Interviewer: The target is the C-terminal domain of Ruminococcus sporulation initiation factor Spo0A, and the binder is a nanobody, numbered sequentially along its chain.

Target: MKKISEEELYMDITRILTALCFKKKYTGYRYVRDAVRFAVQQEQCGGISKHIYPLIAKQNGISSAAVESGIRSAIHKAWKLSDSSTKQELFGVYGQPEQRTPSNSEFVYTIADKLACTGNINEFPKC

Starting design: QVQLQESGGGLVQAGDSLRLSCAASGRALSLFWMGWFRQAPGKEREFVAASSYKTYYADSVKGRFTISRNNAKNTVYLQMNSLKPEDTAVYYCVAGVYVPRPQIGLPEKWAYWGQGTQVTVSS

The two are predicted to dock like this:
Amino acid sequence: MKKISEEELYMDITRILTALCFKKKYTGYRYVRDAVRFAVQQEQCGGISKHIYPLIAKQNGISSAAVESGIRSAIHKAWKLSDSSTKQELFGVYGQPEQRTPSNSEFVYTIADKLACTGNINEFPKC
Amino acid sequence: QVQLQESGGGLVQAGDSLRLSCAASGRALSLFWMGWFRQAPGKEREFVAASSYKTYYADSVKGRFTISRNNAKNTVYLQMNSLKPEDTAVYYCVAGVYVPRPQIGLPEKWAYWGQGTQVTVSS
């Protein structure tokens, strides 16, 4: 079983976020990137609030609420700018025009599931 | 929207080389997974090669085929050397924003397809 490297994971996340029109200047950009990375690497199943926001909050010296808000804002801004073909490719029918912005959890775990299908699929979180 | 157009196919003899080109329009391909599939008459579509920040090849073409790209020209290439009659097929250029590595061989995981170019290798 080949395990995805940290560098490969970083490159894949960055490419996906760029394709969805995330801008590095968004306050929440780093939070979204790190949330996806943690979601891919974690063995345990759980809500994003319980397991991911606290880690990011500690790393950045801010509250979990500020992490949640930053992620939501970044996703919201990027989702409005992204074209529907990219959204549909990555998120299926929910990427069509007029669909609501995905929640933080929906966004993060959808992307993490796609990334977890690389060489390390036996480590999917159990829910 | 992404549109893909292949060129460079033709009739050659066994042992010859061909270079296929795939021009993309609509969006810059620097962030896309690009690849090639082929389909021989009466057979299923078969993975040939893929490129992202690394390259991937089907075992049947390793060492003979090379995928490359020129992001400035929005073009991907397939250099096919030492061609054999069993390489005869319609070759399709494919693209997707992200294709999971264990699934690069699955045609349904690629969002965009060209119309194909015929390669015929006579013995």
């Amino acid at each position: 079983m080949k395990k995805i490297s940290e560098e490969e994971l970083y490159m894949d996340i960055t490419r996906i976020l760029t394709a969805l029109c995330f801008k590095k200047k968004y306050t929440g950009y780093r939070y979204v990137r790190d949330a996806v990375r943690f979601a891919v690497q974690q063995e345990q199943c759980g809500g994003i609030s319980k397991h991911i926001y606290p880690l990011i909050a500690k790393q950045n010296g801010i509250s979990s609420a500020a992490v949640e808000s930053g992620i939501r804002s970044a996703i919201h801004k990027a989702w409005k700018l992204s074209d529907s073909s990219t959204k549909q490719e990555l998120f299926g029918v929910y990427g069509q025009p007029e669909q609501r912005t995905p929640s933080n959890s929906e966004f993060v775990y959808t992307i993490a599931d796609k990334l977890a299908c690389t060489g390390n699929i036996n480590e999917f979180p159990k829910c | 929207q992404v549109q893909l157009q292949e060129s460079g196919g033709g009739l050659v003899q066994a042992g010859d080389s061909l270079r296929l080109s795939c021009a993309a329009s609509g969006r810059a391909l620097s962030l896309f997974w690009m690849g090639w599939f082929r389909q021989a008459p009466g057979k299923e579509r078969e993975f040939v090669a893929a490129s992202s920040y690394k390259t991937y090849y089907a075992d049947s073409v390793k060492g003979r085929f090379t995928i490359s790209r020129n992001n400035a020209k929005n073009t991907v290439y397939l250099q096919m050397n030492s061609l054999k009659p069993e390489d005869t097929a319609v070759y399709y250029c494919v693209a997707g924003v992200y294709v999971p590595r264990p699934q690069i061989g699955l045609p349904e995981k690629w969002a965009y397809w060209g119309q194909g170019t015929q390669v015929t290798v006579s013995s």

How does it sit?

Designer: Mostly on CDR3, whose Val97 packs against the target's Glu89 and Leu90, while Tyr98 meets the target's Asp12, Ile16, Lys114 and Leu115. CDR1 and CDR2 touch helical residues, and the binder's Arg27, Lys54 and Arg101 form salt bridges with the target's Asp83, Glu8 and Asp12, respectively. All structures and binding changes here are computed predictions, not observations.

Interviewer: What does the first step, Leu31Phe/Tyr98Ile, do?

Designer: Leu31 in CDR1 rests on the target's Thr18, and Tyr98 supplements its packing with a backbone hydrogen bond to the target's Glu89. The variant ranks lower and has no reliable pose. Losing the aromatic ring may matter, but the two substitutions cannot be separated.

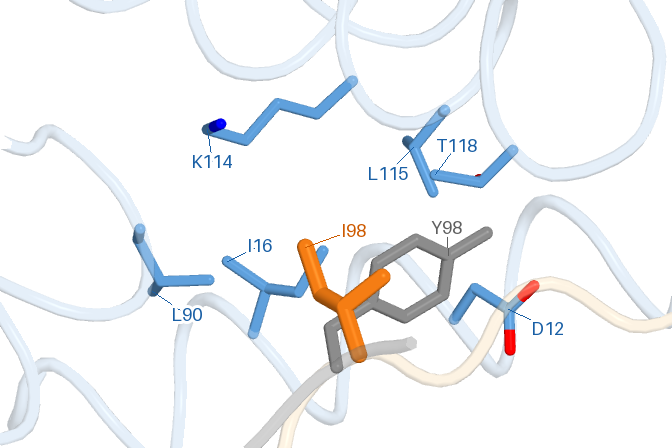
Tyr98Ile near the target's Asp12, Ile16, Lys114 and Leu115, with the old side chain gray, the new one orange and target residues blue. The close-ups each come from a single predicted structure, whose polar contacts are dashed; the text goes by what most predictions agree on, which may be fewer bonds.

Interviewer: And Trp33Ile/Tyr53Phe?

Designer: Trp33 in CDR1 has no stable contact, and Tyr53 in CDR2 lies against the target's Glu8 and Met11. The pair is predicted to strengthen binding and becomes the best design so far. Ile33 grazes the target's Arg15, Phe53 adds the target's Glu7, and Val97 gains packing on the target's Ile16 and a backbone hydrogen bond to its Arg15. Lys54 and Arg101 lose their original salt bridges, and Arg101 leaves the target's Thr118. Better packing may outweigh those losses, though neither substitution can take sole credit.

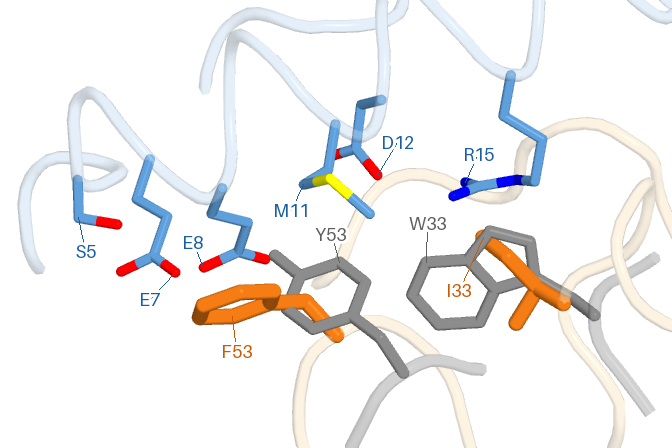
Trp33Ile/Tyr53Phe with the target's Glu7, Glu8, Met11 and Arg15.

Interviewer: What happens with Val97Arg?

Designer: Val97 now sits among the target's Ile16, Ala19, Glu89 and Leu90, its backbone bonded to that chain's Arg15 and Glu89. Arginine is expected to make a far weaker binder. The model cannot place it confidently; a long, charged side chain probably suits this largely nonpolar niche poorly.

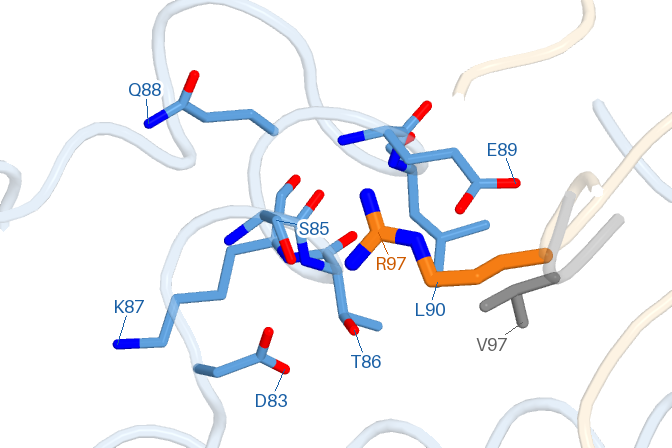
Val97Arg laid onto the earlier pose, near the target's Thr86, Glu89 and Leu90.

Interviewer: And Val97Gln?

Designer: Replacing that same enclosed valine with glutamine is predicted to impair binding severely. The pose is again uncertain. Glutamine is neutral, so length or polarity seems a likelier problem than charge alone.

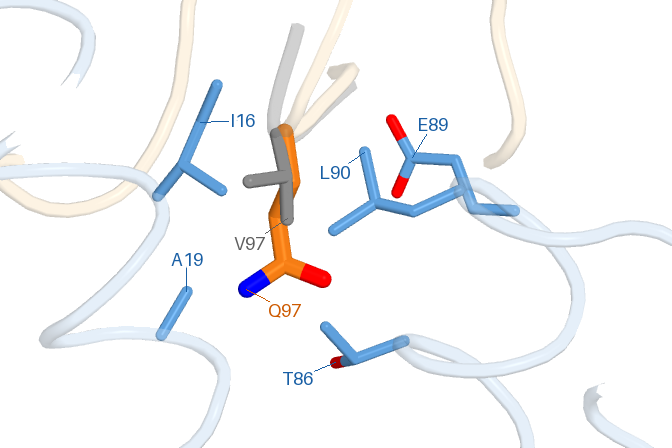
Val97Gln laid onto the earlier pose, among the target's Ile16, Ala19, Glu89 and Leu90.

Interviewer: How does Ile33Leu fare?

Designer: Ile33 only brushes the target's Arg15. The leucine version ranks lower, so isoleucine stays. Leu33 packs more fully on that arginine, but Phe53 loses the target's Glu7. The different branching may shift the neighboring loop, trading one contact for another.

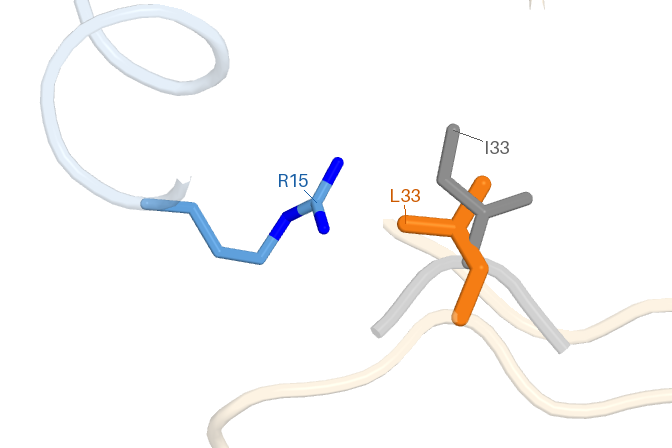
Ile33Leu beside the target's Arg15.

Interviewer: What about Arg101Tyr in CDR3?

Designer: In the best design so far, Arg101 packs on the target's Ile4 and forms a salt bridge with its Glu8. Tyrosine is predicted to weaken binding greatly. No dependable pose emerges, so the cause is unclear, though the bulky ring may be hard to accommodate.

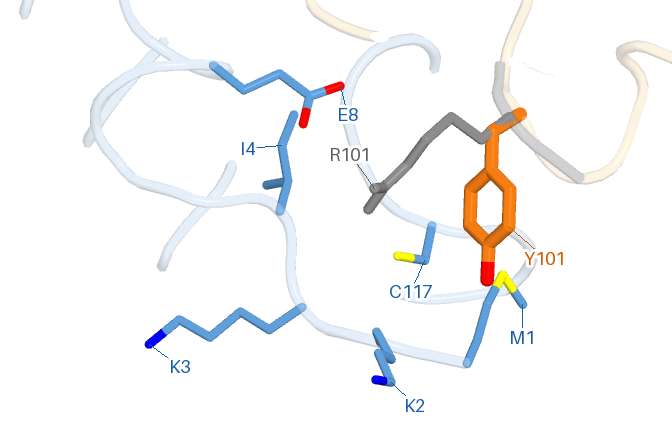
Arg101Tyr laid onto the earlier pose, near the target's Ile4, Glu8 and Cys117.

Interviewer: What does Tyr98Arg do?

Designer: Tyr98 still spans the target's Asp12, Ile16, Lys114 and Leu115. With arginine, the design ranks far lower and lacks a credible placement. Despite the nearby aspartate, a positive charge is probably unwelcome beside lysine and nonpolar side chains.

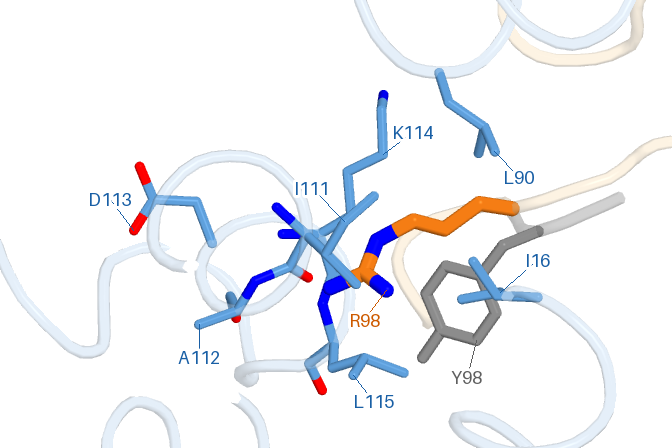
Tyr98Arg laid onto the earlier pose, near the target's Ile16, Lys114 and Leu115.

Interviewer: And Phe53Lys/Val97Tyr?

Designer: Phe53 covers the target's Glu7, Glu8 and Met11, while Val97 occupies the niche by the target's Ile16 and Leu90. This variant is expected to be a much weaker binder, and its pose is unresolved. Tyrosine may overfill the niche, but lysine could contribute too.

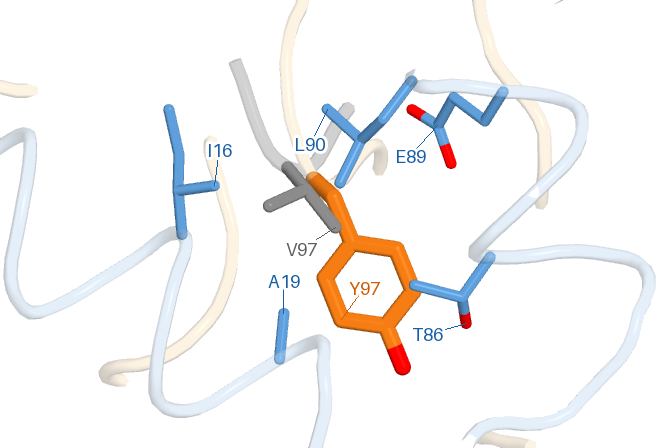
Val97Tyr among the target's Ile16, Ala19, Glu89 and Leu90.

Interviewer: What about Phe53His alone?

Designer: It replaces the ring lying on the target's Glu7, Glu8 and Met11, and it ranks about the same, so phenylalanine remains. His53 keeps the Glu8 and Met11 packing, loses Glu7 and hydrogen-bonds to Glu8. The polar bond plausibly offsets the lost packing.

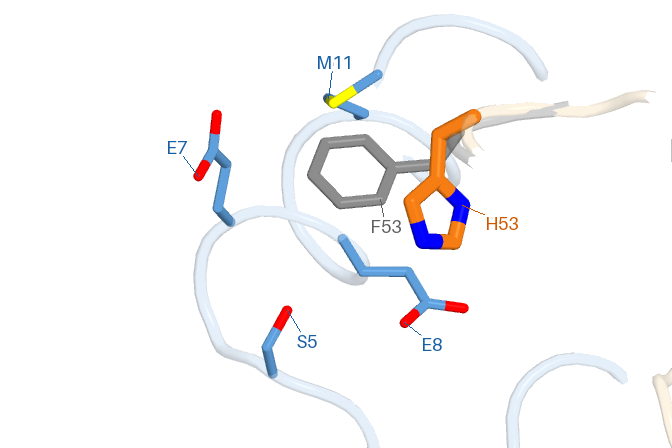
Phe53His with the target's Glu7, Glu8 and Met11.

Interviewer: How does Pro102Gly/Glu108Gly compare?

Designer: Neither CDR3 residue holds a lasting contact in the best design so far. Predicted binding is essentially unchanged, and the pair is not kept. Gly102 skims the target's Cys117, Thr118, Gly119 and Pro125, Gly108 stays clear, and Leu31 gains the target's Ala19. Neither original side chain appears essential here.

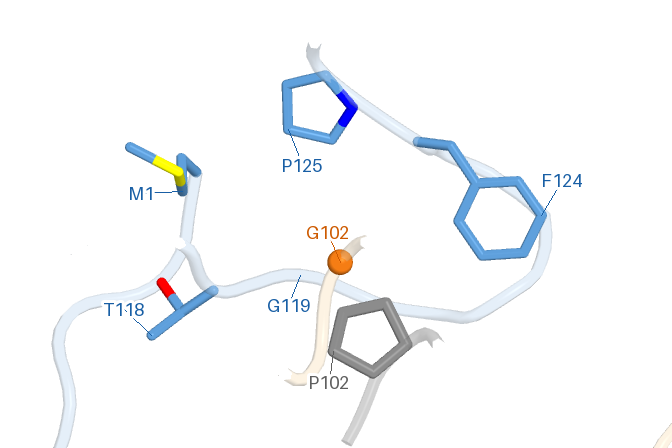
Pro102Gly near the target's Thr118, Gly119 and Pro125.

Interviewer: And Tyr98Ser?

Designer: This removes the ring reaching from the target's Asp12 and Ile16 to its Lys114 and Leu115, and is predicted to impair binding sharply. There is no trustworthy pose. Serine retains a hydroxyl but probably leaves too much space unfilled.

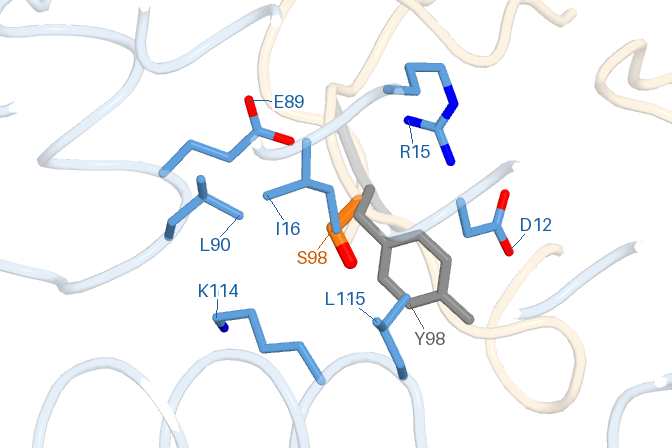
Tyr98Ser with the target's Asp12, Ile16, Lys114 and Leu115.

Interviewer: What comes of Phe32Ser/Phe53Met?

Designer: Phe32 in CDR1 lightly contacts the target's Arg15, and Phe53 lies on the target's Glu7, Glu8 and Met11. The result ranks much lower, without a settled pose. Phe32 might support its loop, or position 53 might need a flat ring; this step cannot distinguish them.

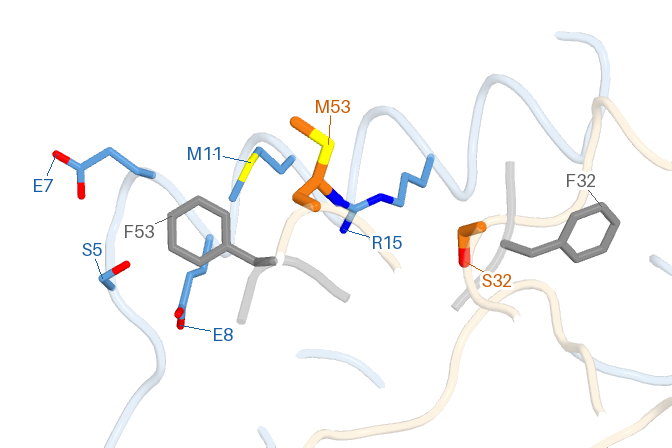
Phe32Ser/Phe53Met near the target's Glu7, Glu8, Met11 and Arg15.

Interviewer: And Phe53Gln/Tyr98Pro?

Designer: One ring packs by the target's Met11, the other by its Ile16 and Leu115, with Tyr98's backbone also bonded to the target's Glu89. A far weaker binder is expected, and its placement is uncertain. Proline lacks both the aromatic surface and a backbone NH, which could explain this, though glutamine's share is unknown.

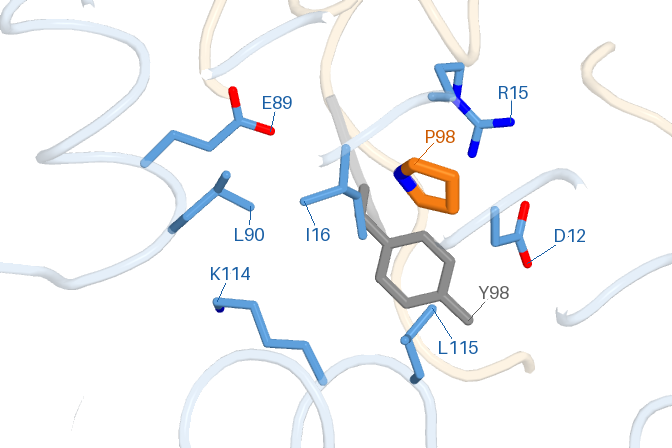
Tyr98Pro laid onto the earlier pose, near the target's Ile16, Glu89 and Leu115.

Interviewer: What does Arg101Pro do?

Designer: It replaces the arginine touching the target's Ile4 and Glu8. It is predicted to improve binding and becomes the best design so far. Pro101 makes no persistent contact, so contacts don't explain the gain. Proline may stiffen CDR3 in a useful shape, which tyrosine would not. The lost salt bridge alone therefore seems unlikely to explain tyrosine's result.

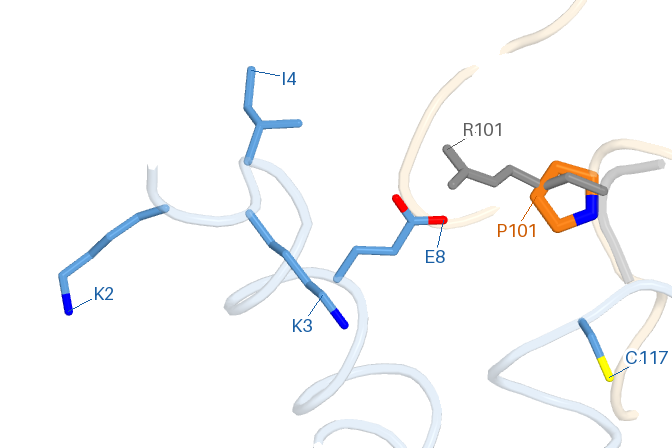
Arg101Pro near the target's Ile4, Glu8 and Cys117.

Interviewer: And next door, Pro100Arg?

Designer: Pro100 just reaches the target's Lys114 and Cys117. Arginine is predicted to weaken binding substantially, and no convincing pose is found. It may loosen the loop or put positive charge too near that lysine.

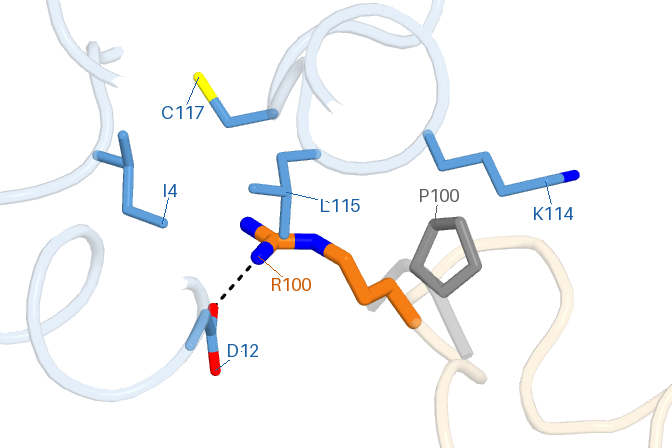
Pro100Arg near the target's Asp12, Lys114 and Cys117.

Interviewer: How about Ile104Leu?

Designer: Ile104, also in CDR3, has no regular partner on the target. Leucine ranks higher and is carried forward. Both Leu104 and the binder's framework residue Phe47 now pack on the target's Ile121, while Pro100 settles against the target's Lys114. Leucine's shape probably allows a small hydrophobic cluster to form.

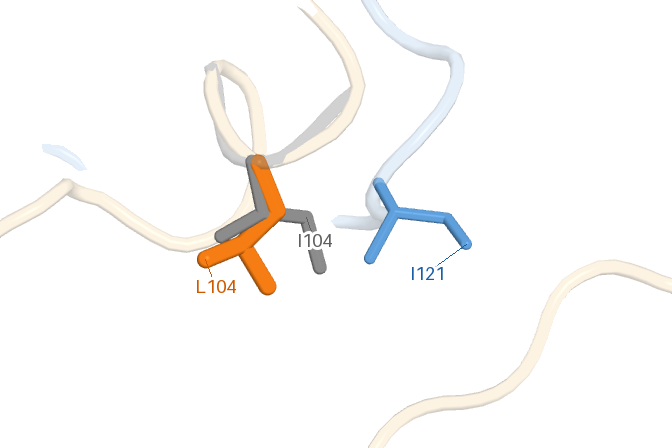
Ile104Leu beside the target's Ile121, with the old binder laid onto the new pose.

Interviewer: And Tyr98His?

Designer: Tyr98 retains its contacts with the target's Asp12, Ile16, Lys114 and Leu115. Histidine ranks far lower and yields no assured pose. Its smaller, more polar ring probably cannot cover the same surface.

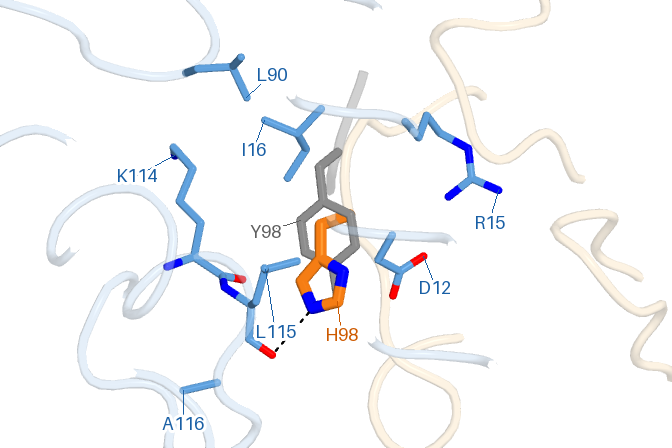
Tyr98His among the target's Asp12, Ile16, Lys114 and Leu115.

Interviewer: Which design is best overall?

Designer: The one carrying Trp33Ile/Tyr53Phe/Arg101Pro/Ile104Leu. It is expected to be a far stronger binder than the starting design, although its predicted interface is only moderately confident.

Final design: QVQLQESGGGLVQAGDSLRLSCAASGRALSLFIMGWFRQAPGKEREFVAASSFKTYYADSVKGRFTISRNNAKNTVYLQMNSLKPEDTAVYYCVAGVYVPPPQLGLPEKWAYWGQGTQVTVSS

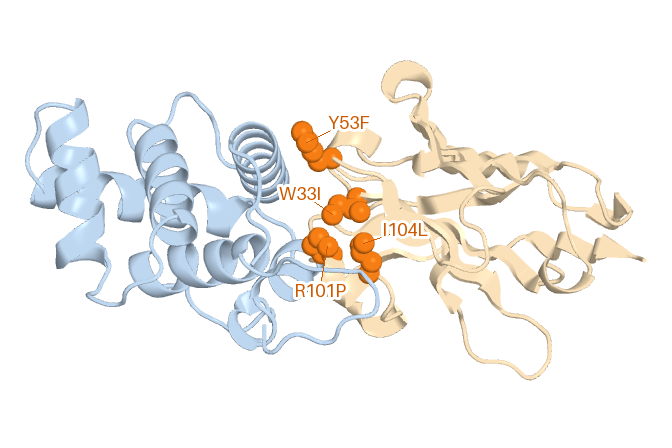
The whole final complex, with the target pale blue, the binder pale orange and side chains that differ from the start as orange spheres.

Interviewer: So what does this target want from a binder?

Designer: The predictions favor a CDR3 core with compact, nonpolar Val97 against the target's Ile16, Ala19, Glu89 and Leu90, and large, aromatic Tyr98 against its Asp12, Ile16, Lys114 and Leu115. Both hydrogen-bond through their backbones to the target's Glu89.

Around that core, they favor prolines at binder positions 100 and 101, and Leu104 joining Phe47 on the target's Ile121. Binder position 53 suits a ring, phenylalanine or histidine, over the target's Glu8 and Met11, and position 33 prefers isoleucine to leucine.

They argue against long polar side chains at 97, smaller or charged ones at 98, arginine at 100 and tyrosine at 101. Despite the target's acidic residues, close packing and loop shape appear to matter more than salt bridges.